Scientist: The target is the C-type lectin mannose-binding isoform.

Target sequence: MGRFLLVTLSLLVGAFSLNEANSCCCPQDWLPKNGFCYKVFNDHKNWNDAEMFCRKFKPGCHLASIHSNADSADLAEYVSDYLKSDGNVWIGLNDPRKQRTWVWSDRSPTNYYSWNRGEPNNSKNNEYCVHLWALSGYLKWNDTPCKALYSFICQCRF

Starting minibinder: SMTPKEKAIRDIHKIQRAHARAFDAIEAEIKKLGGDERKKAMKEQDRVKAAKVKEFEKMFKEAKQ

Co-folded model of the target and the binder:
Amino acid sequence: MGRFLLVTLSLLVGAFSLNEANSCCCPQDWLPKNGFCYKVFNDHKNWNDAEMFCRKFKPGCHLASIHSNADSADLAEYVSDYLKSDGNVWIGLNDPRKQRTWVWSDRSPTNYYSWNRGEPNNSKNNEYCVHLWALSGYLKWNDTPCKALYSFICQCRF
Amino acid sequence: SMTPKEKAIRDIHKIQRAHARAFDAIEAEIKKLGGDERKKAMKEQDRVKAAKVKEFEKMFKEAKQ
């Protein structure tokens, strides 16, 4: 029983190591997922400056977009492991026309939401950008003023 | 490498994720209720969530000291 399991695990580990080296091509400490690489940055920037930072880092980079529960969960774990603070984290969702029309900065479809219950509420009539909420362990989203200074996640296409 | 304070903060976030998932599961069950029972259950859920947020804020303050 144990010998069979150990042999099976060894073969799987070897195969995974080779595949990751050949198919991932993400830099160290970036999360590979869905053909993208994701990195959280500990610098604090407003939403626009964070997006511009991502764009300047490498062509095809933006603040991260999230499209499924699986993506949300993986990013939340990644942020918890790599962020060195307890603060909120910008993602690429905003409402540039101020009409409750949420769009990703990378122009991918807005086909998934993980709003904290009761959000978005625009409680101060100036909340047009979206962050991962630290007090939810980064699983839930709040809208907030775009000038707030937070850490942020870039995603890059390879 | 993470400092002990950074590791404590990371561990609090893991607990928060577990609570967020548990709250989602409870809300799914509450949505199966009808009428006034659903309203009362959801109101109590909001009270518990708010209390947990305050508890986590205290945990973060202690972890950073």
């Amino acid at each position: 029983m144990g010998r069979f399991l150990l042999v099976t695990l060894s073969l799987l580990v070897g195969a995974f190591s080779l595949n990751e080296a050949n198919s991932c091509c993400c830099p160290q400490d970036w999360l590979p997922k869905n053909g993208f690489c994701y990195k959280v940055f500990n610098d604090h920037k407003n939403w626009n400056d964070a997006e511009m930072f991502c764009r300047k880092f490498k062509p095809g980079c933006h603040l991260a977009s999230i499209h499924s529960n699986a993506d949300s969960a993986d990013l939340a774990e990644y942020v918890s492991d790599y962020l060195k603070s307890d603060g909120n984290v910008w993602i690429g969702l905003n409402d540039p026309r101020k009409q409750r029309t949420w769009v990703w900065s990378d122009r991918s479809p807005t086909n998934y939401y993980s709003w904290n219950r009761g959000e978005p509420n625009n409680s101060k009539n100036n909340e047009y950008c979206v962050h991962l909420w630290a007090l939810s362990g980064y699983l839930k989203w709040n809208d907030t003023p775009c000038k707030a200074l937070y850490s942020f996640i870039c995603q890059c296409r390879f | 490498s993470m400092t002990p304070k950074e590791k404590a903060i990371r561990d609090i976030h893991k607990i928060q994720r577990a609570h967020a998932r548990a709250f989602d599961a409870i809300e799914a069950e509450i949505k199966k209720l009808g009428g006034d029972e659903r309203k009362k259950a959801m109101k109590e859920q909001d009270r518990v969530k708010a209390a947990k947020v305050k508890e986590f804020e205290k945990m973060f303050k202690e972890a950073k000291q």

All structures and effects on binding here are computed, not measured. What does the edit Glu57→Lys do in the binder's second helix?

Colleague: Predicted affinity rises, and this mutant becomes the template for further edits. Both side chains rest against the target's Leu135, while binder His13 picks up a contact with target Gly137. Lysine's longer hydrocarbon stem may suit a leucine neighbor, but the contacts don't clearly explain the gain.

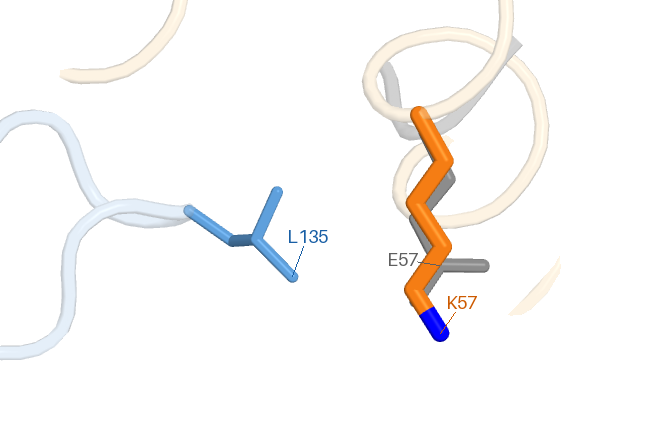
Glu57→Lys beside target Leu135, with the old side chain gray, the new one orange and the target residue blue. Here and below, any dashes link polar atoms that lie close in one sampled model; only those that persist from model to model count as bonds in the text.

Scientist: What about Arg21→Glu, in the first helix?

Colleague: That gives a large predicted loss. The arginine lies against target Leu139, and with glutamate the binder has no reliable modelled placement. The edit both shortens the side chain and reverses its charge, so either could be responsible.

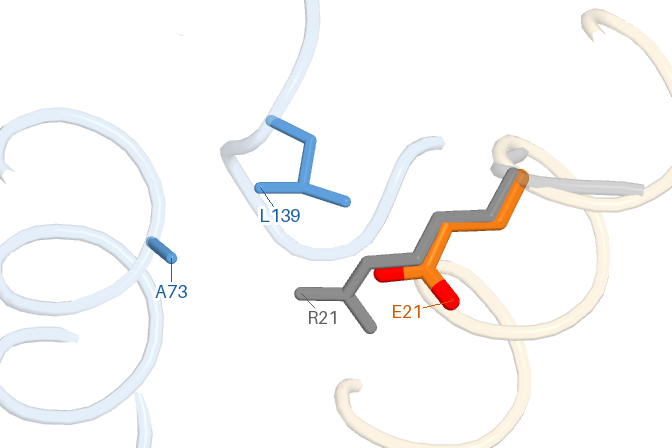
Arg21→Glu laid onto the template's pose, near target Ala73 and Leu139.

Scientist: And Lys64→Pro, near the end of the second helix?

Colleague: It is disfavored by the calculation. The lysine forms a salt bridge with target Asp86, whereas the mutant's position on the target is uncertain. Proline has no charge to offer and may also disturb the end of the helix.

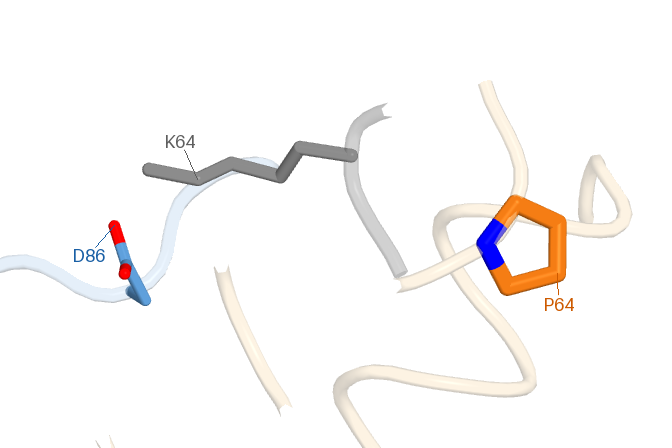
Lys64→Pro superimposed on the template's pose, beside target Asp86.

Scientist: How does Arg21→Leu fare?

Colleague: Predicted affinity falls. Leucine might seem a natural partner for target Leu139, which the arginine touches, yet no dependable arrangement emerges. This suggests that arginine supplies more than a nonpolar surface.

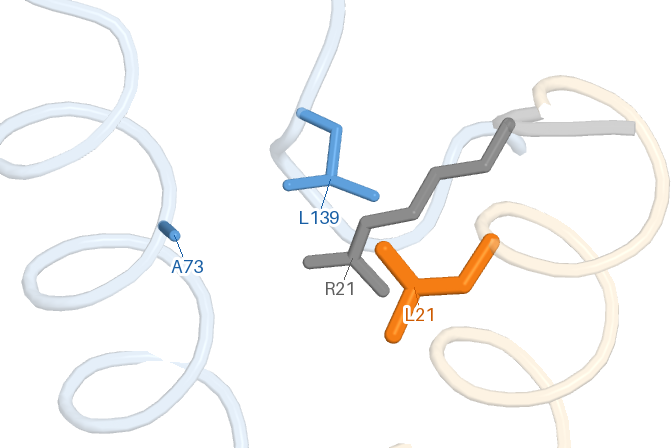
Arg21→Leu with target Ala73 and Leu139.

Scientist: What happens with Ile9→Tyr in the first helix?

Colleague: There is a predicted loss. In the template, the isoleucine only grazes target Ser85 and Asp86, and tyrosine leaves the docking unresolved. A long, rigid aromatic side chain may be hard to accommodate beside this target loop.

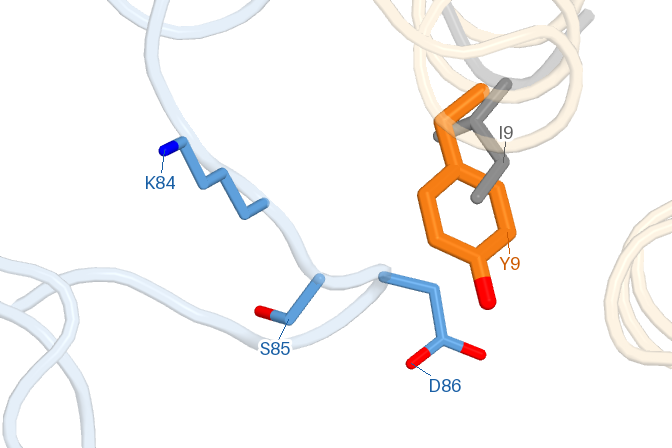
Ile9→Tyr next to target Lys84, Ser85 and Asp86.

Scientist: What does Lys64→Phe do?

Colleague: The calculation disfavors it. Phenylalanine cannot reproduce the salt bridge to target Asp86, and the mutant can't be placed with confidence. A hydrophobic ring is probably a poor exchange for a positive charge beside a carboxylate.

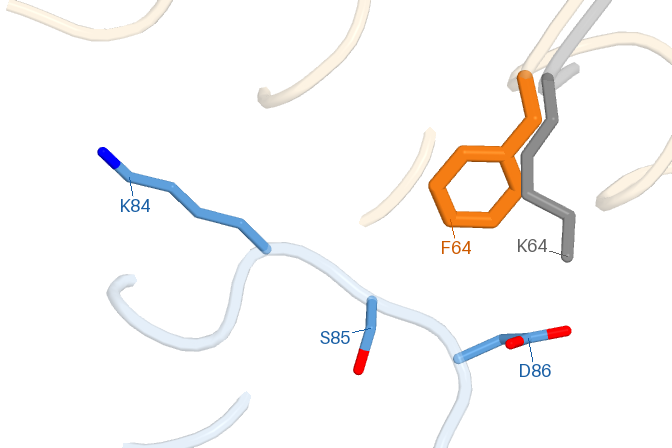
Lys64→Phe alongside target Lys84, Ser85 and Asp86.

Scientist: And Arg10→His, in the first helix?

Colleague: Predicted affinity drops. The arginine leans on Ser80 in a target helix, but where the histidine mutant sits is unclear. Histidine is shorter, less flexible and mostly neutral, so it may lack the reach or charge useful here.

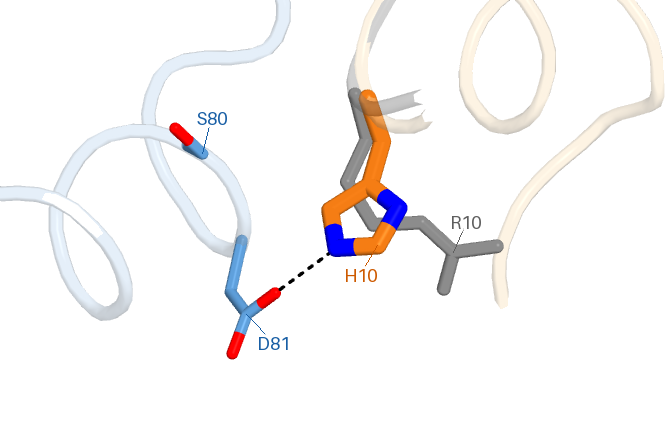
Arg10→His near target Ser80 and Asp81.

Scientist: How about Arg21→Phe?

Colleague: It brings a predicted loss. Arginine's contact with target Leu139 gives way to an ill-defined complex. Aromatic bulk seems no more able to stand in for arginine than leucine's branched side chain is.

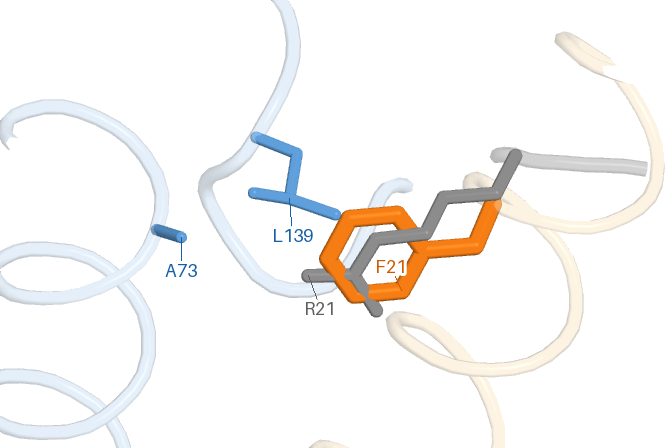
Arg21→Phe beside target Ala73 and Leu139.

Scientist: What comes of Asp24→Thr, further along that helix?

Colleague: Predicted affinity falls sharply. The aspartate makes a salt bridge with target Lys140, and the threonine mutant has no trustworthy pose. Losing the charge pair is a likely cause, though threonine's branching near the backbone also tends to suit helices poorly.

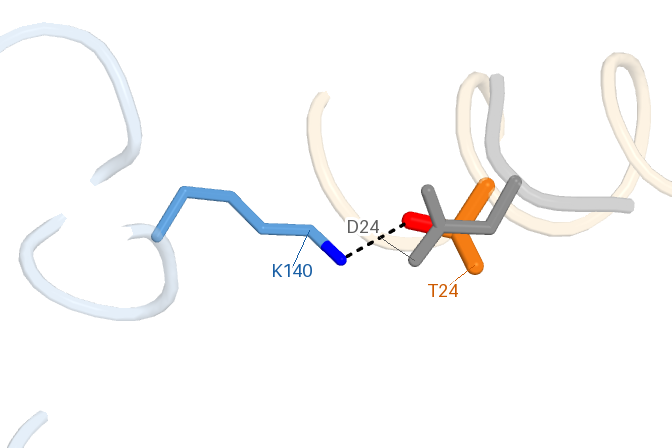
Asp24→Thr with target Lys140.

Scientist: What about His13→Tyr, in the first helix?

Colleague: It is strongly disfavored by the calculation. The histidine nestles among target Ser80, Gly137 and Tyr138, where a helix and a loop come together. The mutant's placement is uncertain, but tyrosine is plausibly too large for that space, and it cannot copy histidine's hydrogen-bonding geometry.

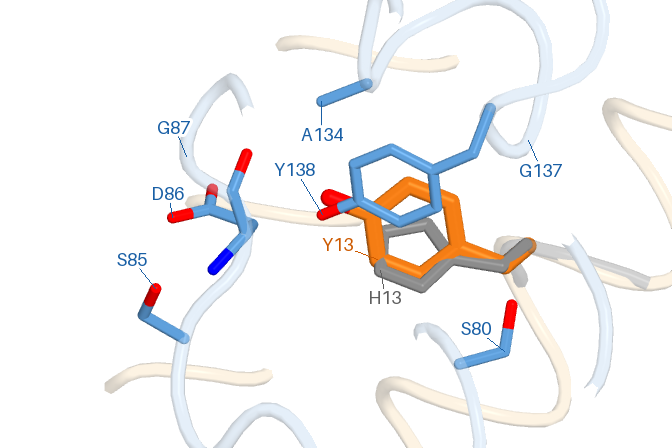
His13→Tyr laid onto the template's pose, among target residues including Ser80, Ala134, Gly137 and Tyr138.

Scientist: And Ala20→Pro, in the same helix?

Colleague: The predicted loss is large. Alanine lightly brushes target Ser136 and Leu139, and with proline no convincing complex appears. Proline lacks the backbone hydrogen that a helix needs for hydrogen bonding, so it probably distorts the stretch carrying binder Arg17, Arg21 and Asp24.

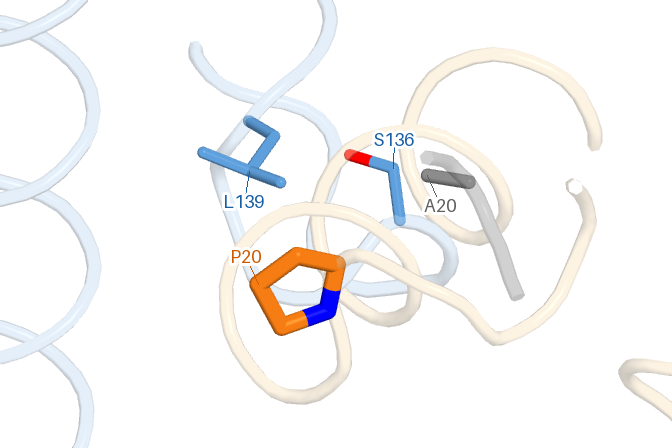
Ala20→Pro overlaid on the template's pose, near target Ser136 and Leu139.

Scientist: How does Phe56→Tyr do in the second helix?

Colleague: Predicted affinity is about the same, and the template keeps phenylalanine. Either ring only skims target Leu135, so the added hydroxyl appears to have little to gain or disrupt.

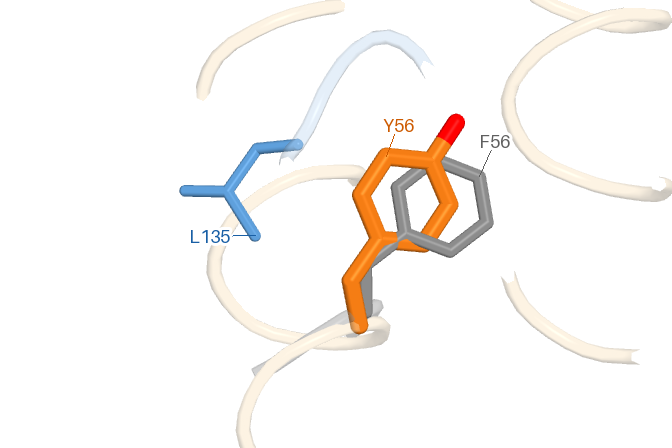
Phe56→Tyr beside target Leu135.

Scientist: What is the effect of Lys64→Ala?

Colleague: Predicted affinity declines. The salt bridge to target Asp86 disappears, alanine makes no lasting contact, and binder His13 loses touch with target Gly137. Since alanine is small and comfortable in helices, the missing lysine charge is the simplest explanation shared with the proline and phenylalanine mutants.

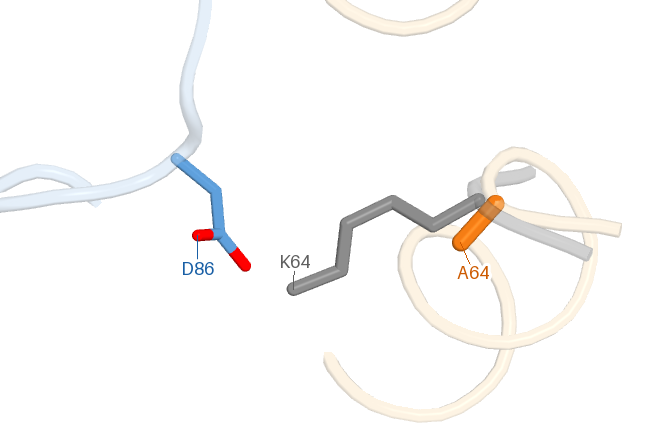
Lys64→Ala with target Asp86.

Scientist: And Arg10→Ile?

Colleague: The calculation strongly disfavors it. Arginine's contact with target Ser80 has no clear replacement, because the mutant's docking is unreliable. Like histidine, isoleucine gives up length and a dependable charge; its lack of any polar group might explain the larger loss.

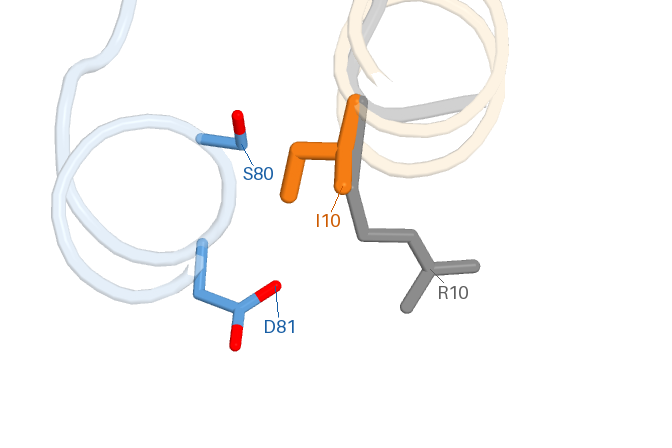
Arg10→Ile superimposed on the template's pose, near target Ser80 and Asp81.

Scientist: What about Glu6→Ile, early in the first helix?

Colleague: That is a predicted loss. In the template, the glutamate lies against target Lys84 and forms a salt bridge with it. Isoleucine holds no persistent contact, and binder His13 again loses its contact with target Gly137. The charge pair likely helps seat this end of the helix.

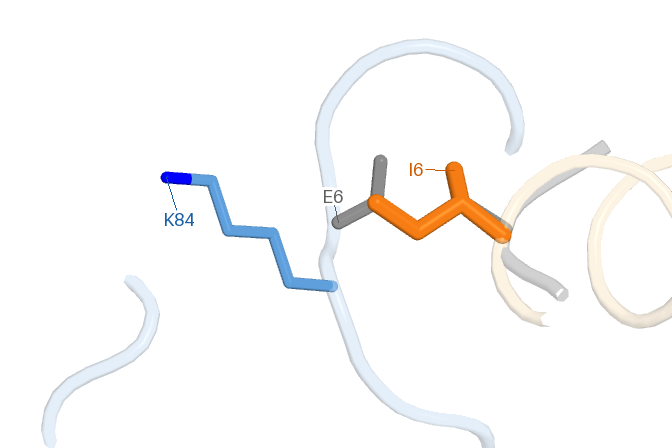
Glu6→Ile next to target Lys84.

Scientist: What does Lys58→Asn do in the second helix?

Colleague: The calculation is essentially indifferent, so the lysine stays. Neither residue engages the target consistently, which fits a position outside the interface.

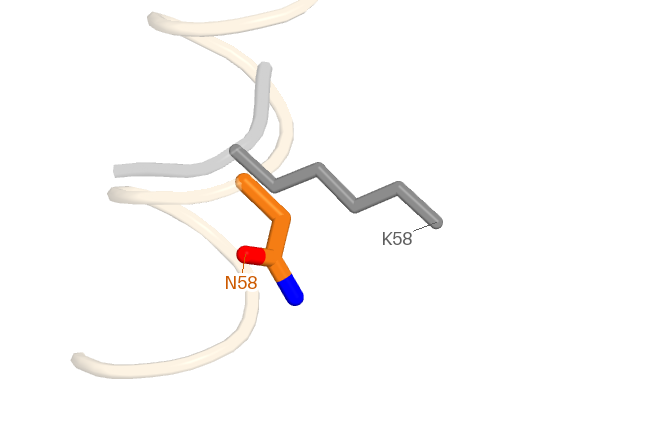
Lys58→Asn, with no target residue close enough to draw.

Scientist: How does Arg21→Met turn out?

Colleague: Predicted affinity falls. Methionine is long and flexible enough that it might mimic arginine's contact with target Leu139, but the mutant has no well-defined pose. With leucine, phenylalanine and methionine all disfavored, and glutamate more so, positive charge may matter here. The contacts show no acidic partner to confirm that.

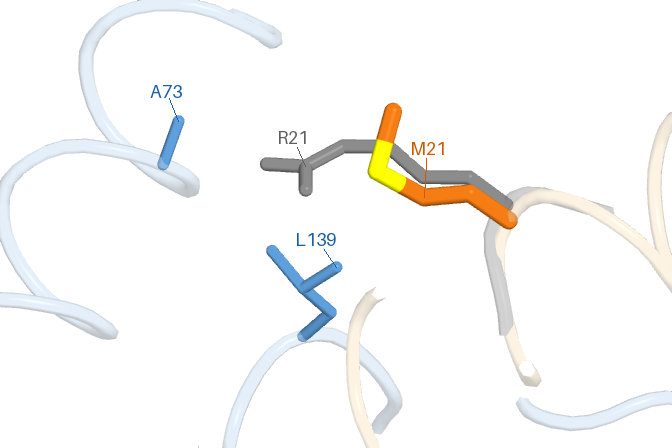
Arg21→Met laid onto the template's pose, beside target Ala73 and Leu139.

Scientist: And Ala20→Phe?

Colleague: That gives a large predicted gain, and this mutant becomes the template, keeping Lys57. Where alanine only brushes target Ser136 and Leu139, phenylalanine presses against target Trp133, Ser136 and Lys140. The ring probably fills unused space, meeting the tryptophan's aromatic surface and the lysine's hydrocarbon stem while preserving the helix as proline would not.

Elsewhere, binder Met2 now touches target Asp81, binder Gln16 meets target Gly137, and binder Lys49 hydrogen-bonds to target Asn116. The salt bridge between binder Glu27 and target Arg117 is lost, apparently an affordable cost.

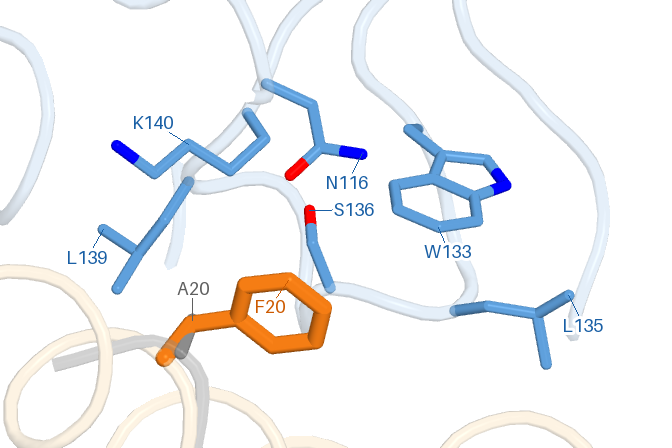
Ala20→Phe among target residues including Trp133, Ser136, Leu139 and Lys140.

Scientist: What about Ala18→Glu, in the first helix?

Colleague: Predicted affinity is essentially unchanged, and the edit isn't carried forward. Neither side chain maintains contact with the target. Binder Arg17 gains a contact with target Glu77, without evident benefit.

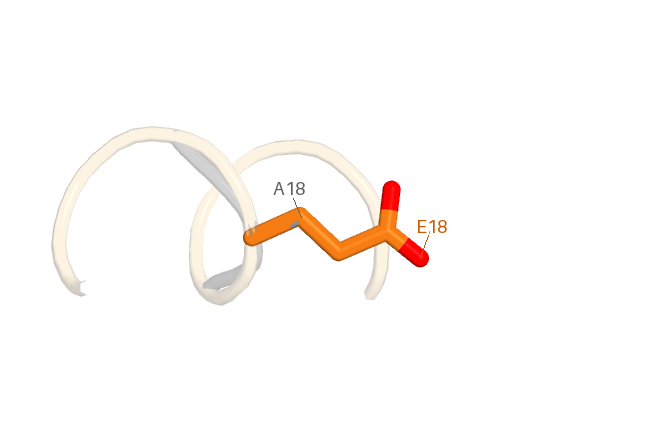
Ala18→Glu, with no target residue near enough to show.

Scientist: Which design is best overall?

Colleague: The one carrying Ala20→Phe/Glu57→Lys, with a large predicted gain over the start and a confidently modelled interface.

Its sequence is: SMTPKEKAIRDIHKIQRAHFRAFDAIEAEIKKLGGDERKKAMKEQDRVKAAKVKEFKKMFKEAKQ

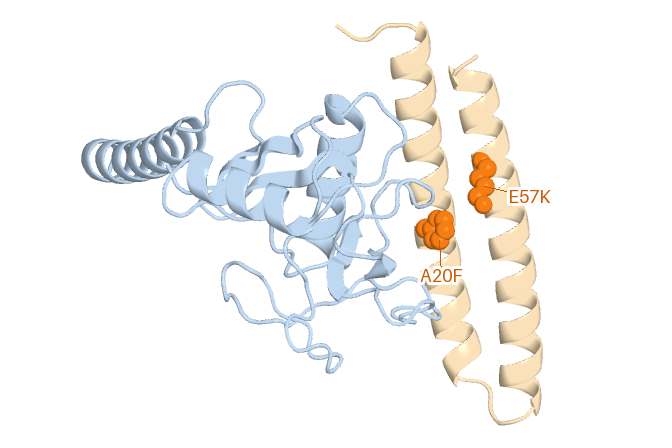
The final complex, with the target pale blue, the binder pale orange and the side chains of Ala20→Phe/Glu57→Lys as orange spheres.

Scientist: So what does this target want from a binder?

Colleague: The predictions favor close packing around the target's loop from Trp133 to Lys140, supported by complementary charges. On the binder, that means an aromatic phenylalanine at position 20 against target Trp133, Ser136 and Lys140, and a compact histidine at 13 between target Ser80 and Tyr138. They favor acidic binder residues at 6 and 24, facing target Lys84 and Lys140, and lysine at 64, facing target Asp86. Long, positive arginines are preferred at binder positions 10 and 21, and lysine over glutamate at 57.

The modelled interface also uses binder Gln16 and Arg17 for hydrogen bonds to the target's backbone, binder Asp46 to pair with target Arg117, and binder Val53 and Phe60 to cover target Leu135, though no mutant tests these.

The calculation disfavors proline at binder positions 20 and 64, bulky tyrosine at 9 or 13, an acid at 21, and trading the charges at 6, 10, 21, 24 or 64 for the neutral residues tried. The edits at 18, 56 and 58, which have little or no contact with the target, make little predicted difference.